# Editing a minibinder against ubiquitin-like protein 5

The starting design is an 82-residue minibinder that lays two helices against ubiquitin-like protein 5, across a site made of loops and a short helical segment.

Target sequence: MIEVVCNDRLGKKVRVKCNTDDTIGDLKKLIAAQTGTHWSKIVLKKWYTIFKDHISLGDYEIHDGMNLELYYQ

Starting design: SIEDMTIAELIKRIKQVPRVIALYKRQHARWVREFLAAARAGRKEPKKAEKYAELARDKARIIVAAYEELVRLIEALMEKLQ

Predicted structure:
């Protein structure tokens, strides 16, 4: 169980508890539940990486407390 | 945009980007190792090999993009120092 902090362009933070075995797609669905958006409209980025839906958080080395950039397409 | 950054912001970013590249290089090396390990397992772990190949390939492309941004940052700083 880790907590990921997703920051949108307006500075709003979405804090999500999840597992490193969850995929990015799973994380997007958790974000969608908290924000009222559709998960497929969510894009997660960090520095130069755009995270792909089918890859796990653990494979991307996403750790507890990590900040991710949240965008809506 | 880079064009709107101050000299101080450019210097800070130029110091930061190499640290990100170093992190990306360590991740890339790990994923190459995982890919090769899965490939040596042969047909027993084909999806694992595919995953790590994808991760390694994508990270290599992102590392190139990071170096290209570093070039643009250095060029922008040099232009402001004229």
């Amino acid at each position: 169980m880790i907590e990921v902090v997703c920051n949108d362009r307006l500075g709003k933070k979405v804090r999500v508890k999840c597992n490193t075995d969850d995929t990015i797609g799973d994380l997007k669905k958790l974000i969608a539940a908290q924000t009222g958006t559709h998960w497929s409209k969510i894009v997660l980025k960090k520095w130069y990486t755009i995270f792909k839906d089918h890859i796990s958080l653990g494979d991307y080395e996403i750790h507890d407390g990590m900040n991710l950039e949240l965008y809506y397409q | 945009s880079i064009e709107d950054m101050t000299i101080a912001e450019l210097i800070k970013r130029i110091k930061q980007v190499p640290r990100v590249i170093a992190l990306y290089k360590r991740q890339h090396a790990r994923w190459v190792r995982e890919f090769l390990a899965a490939a040596r397992a042969g047909r027993k772990e084909p999806k694992k090999a595919e995953k790590y190949a994808e991760l390694a390939r994508d990270k290599a492309r992102i590392i190139v993009a990071a170096y290209e941004e570093l070039v643009r940052l250095i060029e922008a700083l040099m232009e402001k120092l004229q």

Every structure and outcome described here comes from computational prediction, not from measurement.

On the binder's first helix, V20 rests against target W47 and Y48. Binder Y24 also lies against Y48, and hydrogen-bonds to target T49 and to the backbone of target K46 and Y48. Binder Q27 and R30 meet target E61 through a hydrogen bond and a salt bridge, respectively.

On the second helix, binder K51 pairs with target D59, and binder E54 and D58 pair with target K52, with E54 also reaching target H54. Binder L55 sits against target I55 and Y60. Binder K59, I62, A66 and E69 run alongside target T49 and Y48.

Each round makes an edit to the baseline, the best binder so far.

1. R30K is predicted to be tolerated, with no clear change from the baseline. Lysine keeps the salt bridge from the first helix to target E61, and binder V17 comes against target Y48. Either positive side chain appears able to serve this acid. The edit is not carried forward.

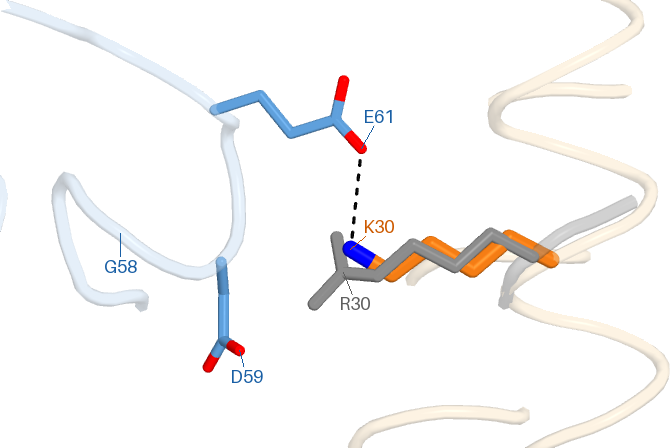
R30K is shown with the old side chain in gray, the new one in orange, and target G58, D59 and E61 in blue. Only one of the repeated predictions is pictured each time, with dashes for its possible hydrogen bonds; the discussion ignores those that don't recur across predictions.

2. With Q27R, predicted affinity decreases sharply. Arginine still lies against target E61, but a salt bridge replaces the glutamine's hydrogen bond. Although the charges are complementary, a longer, positive side chain may fit poorly one turn from binder R30, which already pairs with that acid. Q27 stays.

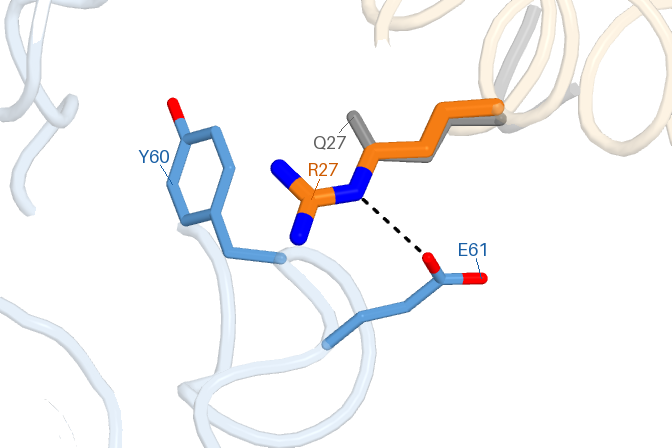
Q27R is shown with target Y60 and E61.

3. V20P is predicted to impair binding. Proline still touches target W47 and Y48, but binder Y24, a turn away, loses its hydrogen bonds to target T49 and the K46 backbone. Proline lacks the backbone NH that a helix uses, so it plausibly distorts the first helix enough to shift the tyrosine. Valine is retained.

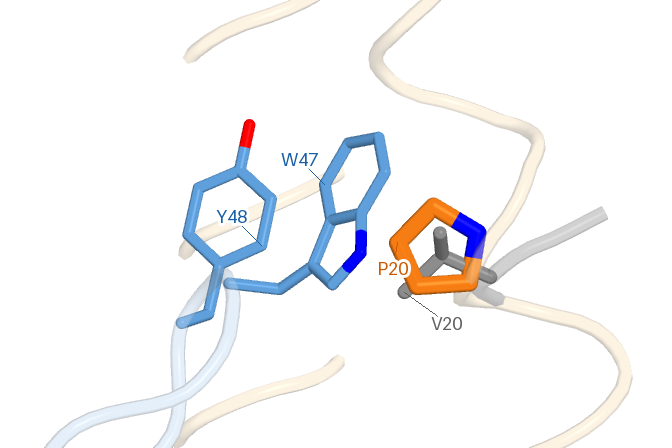
V20P appears beside target W47 and Y48.

4. L23I leaves predicted affinity about the same. Neither leucine nor isoleucine makes lasting contact with the target from this first-helix position, which probably explains why moving the branch point matters little. The baseline is unchanged.

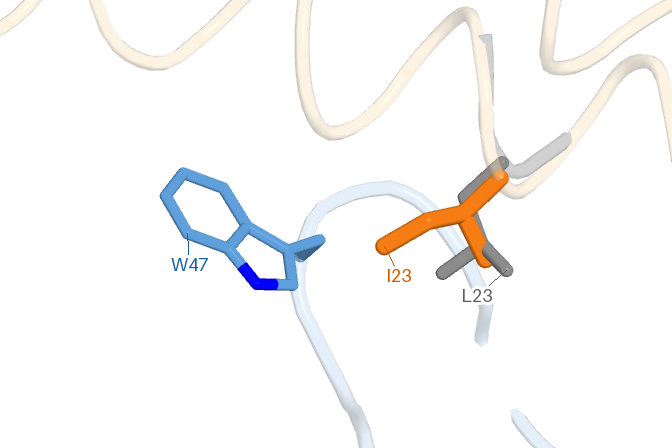
L23I is drawn with target W47.

5. D58A is predicted to be very damaging. The aspartate on the second helix forms a salt bridge with target K52, whereas alanine scarcely reaches the lysine. Binder E54 also pairs with K52, but apparently cannot make up for the loss. The edit is dropped.

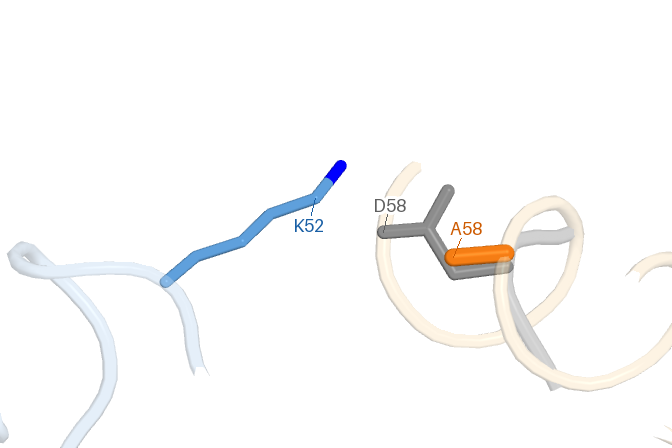
D58A is shown with target K52.

6. Q27A makes the design much less likely to bind, by the model. Alanine gives up the hydrogen bond and nearly all contact with target E61, and binder L55 loses its contact with target Y60. Since both a longer and a shorter residue fare badly, glutamine seems to offer a suitable combination of reach and polarity, and it remains.

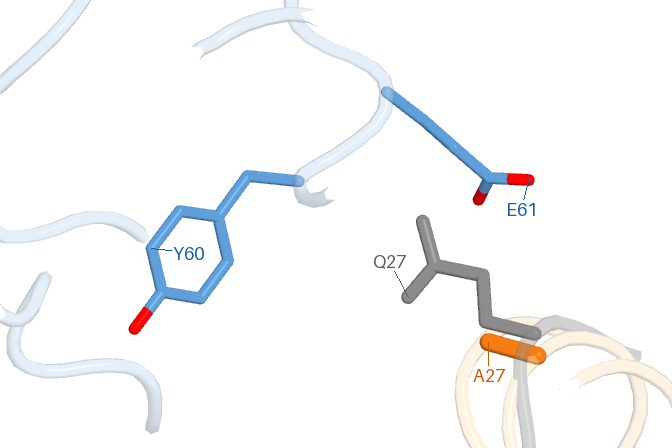
Q27A appears with target Y60 and E61.

7. R13E is far inferior by the score. The arginine, on the first helix, only grazes target Y48, and glutamate has no consistent target contact. However, binder E69 loses its hydrogen bond to Y48. Reversing the charge may repel E69 from its position, an example of how a peripheral residue could support the interface indirectly. R13 is kept.

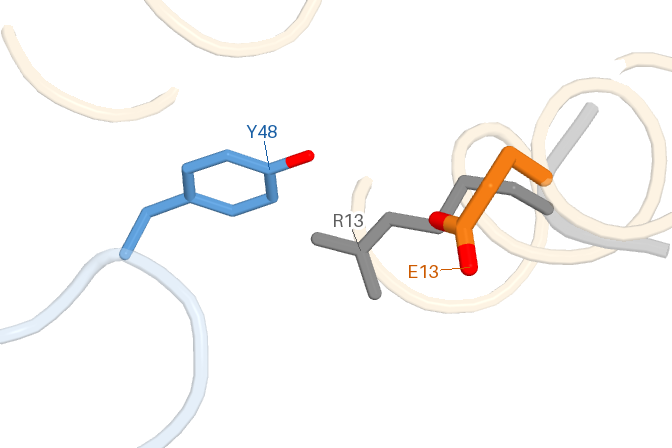
R13E is drawn with target Y48.

8. Predicted affinity decreases with E69Q. Like the glutamate, glutamine reaches from the second helix to lie against target Y48 and hydrogen-bond to it, so the contacts do not explain the result. One possibility is that a charged carboxylate accepts the bond more strongly than a neutral amide. The starting design remains the baseline.

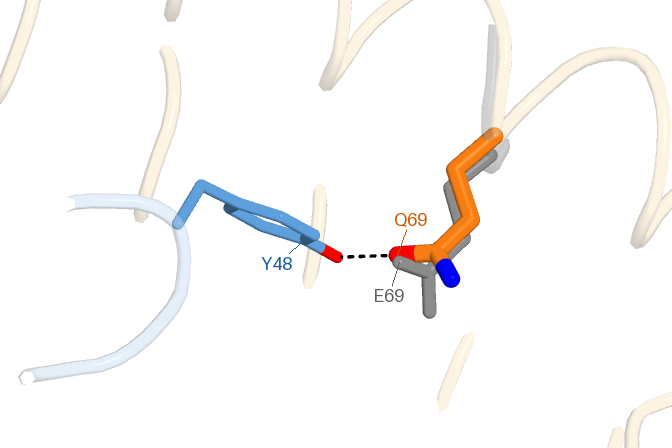
E69Q is shown beside target Y48.

9. W31Y is predicted to improve binding. The tryptophan on the first helix only brushes target D59, Y60 and E61, whereas tyrosine hydrogen-bonds to the D59 backbone. Neighbouring binder R30 also gains a bond to that backbone and settles against target E61, although binder K59 loses its bond to target T49. The smaller ring and its hydroxyl probably allow a closer polar fit. W31Y is carried into the new baseline.

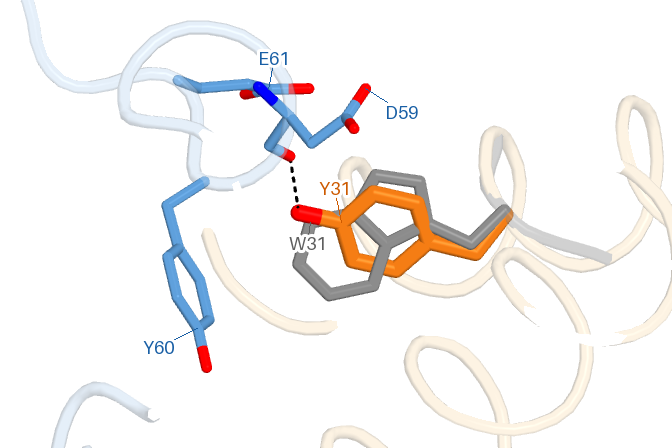
W31Y appears with target D59, Y60 and E61.

10. I62K is predicted to impair binding severely. Isoleucine on the second helix touches target Y48 and T49, but lysine keeps only Y48. Gains elsewhere do not compensate: binder K51 meets target I55, binder Y52 meets target D59, and binder K59 recovers its bond to T49. The cost may lie in losing this position's contact with T49, or in adding positive charge near binder K59 and target K52. The edit is discarded.

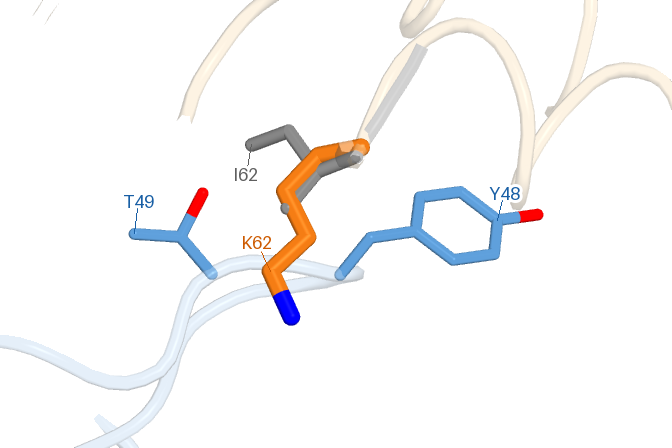
I62K is drawn with target Y48 and T49.

11. Q16E is about level with the baseline by the score. Glutamine on the first helix leans on target W47, while glutamate makes only glancing contact. That interaction therefore seems to contribute little. The baseline keeps Q16.

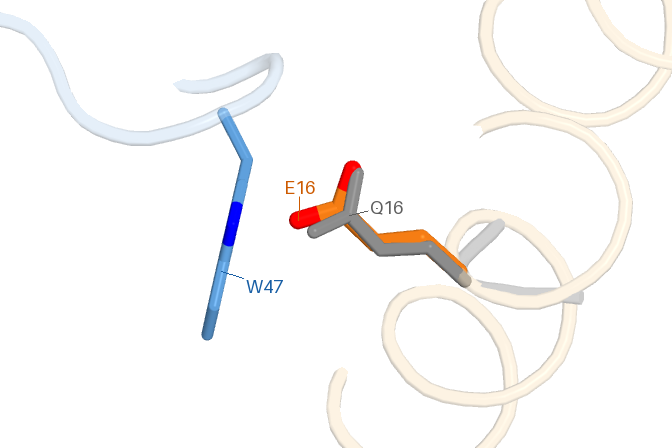
Q16E is shown with target W47.

12. L55F brings a large decrease in predicted affinity. In the baseline, this second-helix leucine nestles against target I55, D59 and Y60. Phenylalanine keeps I55 and D59 but loses Y60, and binder K51 no longer lies against D59. The bulky, flat ring probably cannot settle into the space that leucine occupies, and the edit is not kept.

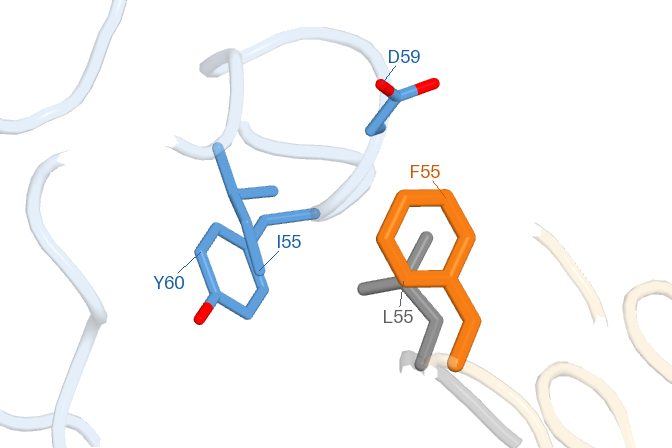
L55F appears with target I55, D59 and Y60.

13. D58N is inferior by the score. Asparagine is close to aspartate in size and shape, but it forms no salt bridge and hardly touches target K52. Together with the alanine result, this suggests that the negative charge is what matters most here. D58 stays.

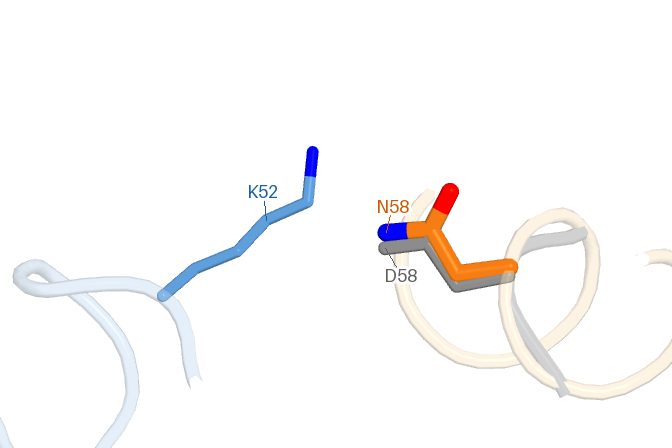
D58N is drawn beside target K52.

14. With L55I the design is less likely to bind, by the model. The binder's new isoleucine touches target I55 and D59 but misses Y60. Binder R30 loses its bond to the target D59 backbone and its close fit against target E61, and binder Y52 loses a hydrogen bond to D59. Because the two side chains are isomers, shape is the likely cause. Leucine is retained.

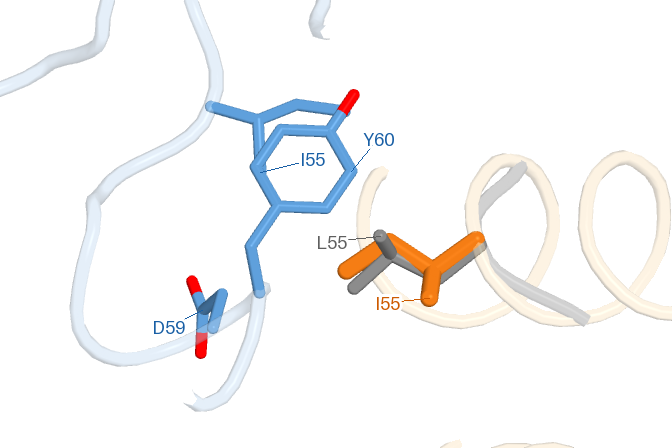
L55I on the binder is shown with target I55, D59 and Y60.

15. L55A is predicted to be highly damaging. Alanine makes no sustained contact with target I55, D59 or Y60, and binder K51 loses its close fit against D59. A methyl group presumably leaves the space unfilled. Larger, differently branched and smaller replacements all lose target Y60, which points to a specific fit for leucine. The baseline stands.

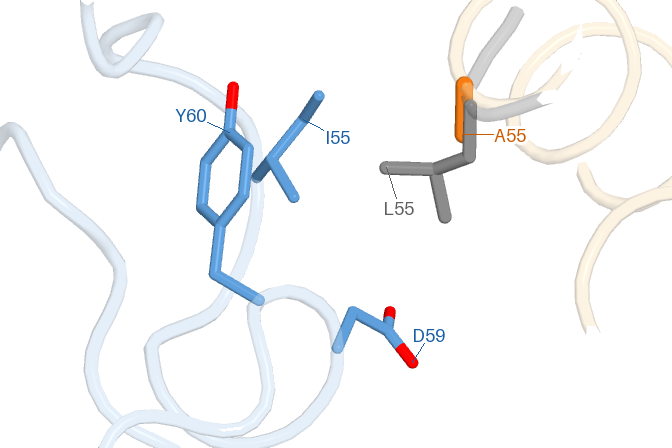
L55A is drawn with target I55, D59 and Y60.

16. Y24R is markedly inferior by the score. Tyrosine on the first helix lies against target Y48 and hydrogen-bonds to target T49 and the K46 and Y48 backbone. Arginine merely skims target K46, W47 and T49. Although it can donate hydrogen bonds, its flexible chain seems a poor substitute for a rigid ring that holds a hydroxyl against the loop. Y24 remains.

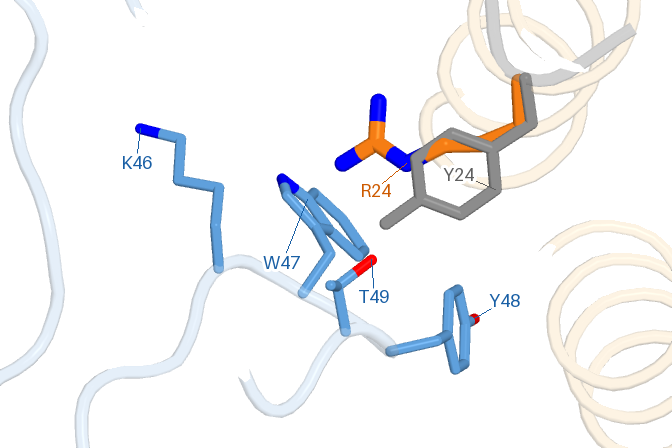
Y24R appears with target K46, W47, Y48 and T49.

17. I62D is predicted to be advantageous. Aspartate gives up the isoleucine's contact with target Y48, but stays against target T49 and adds a hydrogen bond to it. Binder K59 also regains its bond to T49. Unlike lysine at this position, a short acid can accept a bond from the threonine and may steady K59, one turn away. I62D joins the baseline.

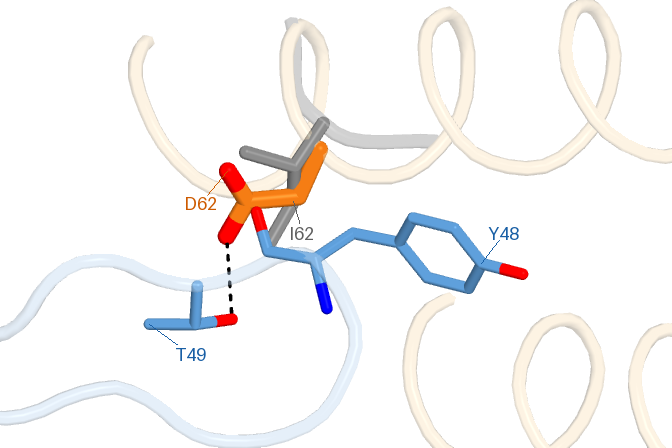
I62D is shown with target Y48 and T49.

The best design overall is W31Y+I62D. It is far superior to the starting design by the score, and its interface is predicted with confidence.

Final design: SIEDMTIAELIKRIKQVPRVIALYKRQHARYVREFLAAARAGRKEPKKAEKYAELARDKARDIVAAYEELVRLIEALMEKLQ

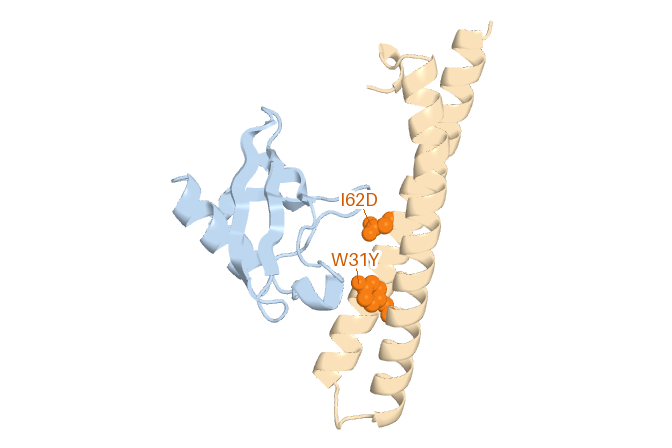
The whole final complex is shown with the target in pale blue, the binder in pale orange, and the side chains changed by W31Y+I62D as orange spheres.

The predictions favor a binder that surrounds the target's K46 to T49 loop with nonpolar contacts and well-placed hydrogen bonds. On the binder, this means valine at 20, tyrosine at 24, aspartate at 62 with K59 nearby, and glutamate at 69, possibly supported by R13. Target K52 is best met by an acid at binder position 58, and the surface around target I55 and Y60 by leucine at binder position 55. Around target D59 and E61, the favored binder residues are glutamine at 27, a positive side chain at 30 and tyrosine at 31.

Conservative edits at binder positions 16 and 23 appear tolerated. The predictions disfavor proline at 20, neutralizing the acids at 58 or 69, reversing the charge at 13, shortening the side chain at 27, changing the size or branching at 55, and placing long positive side chains at 24, 27 or 62.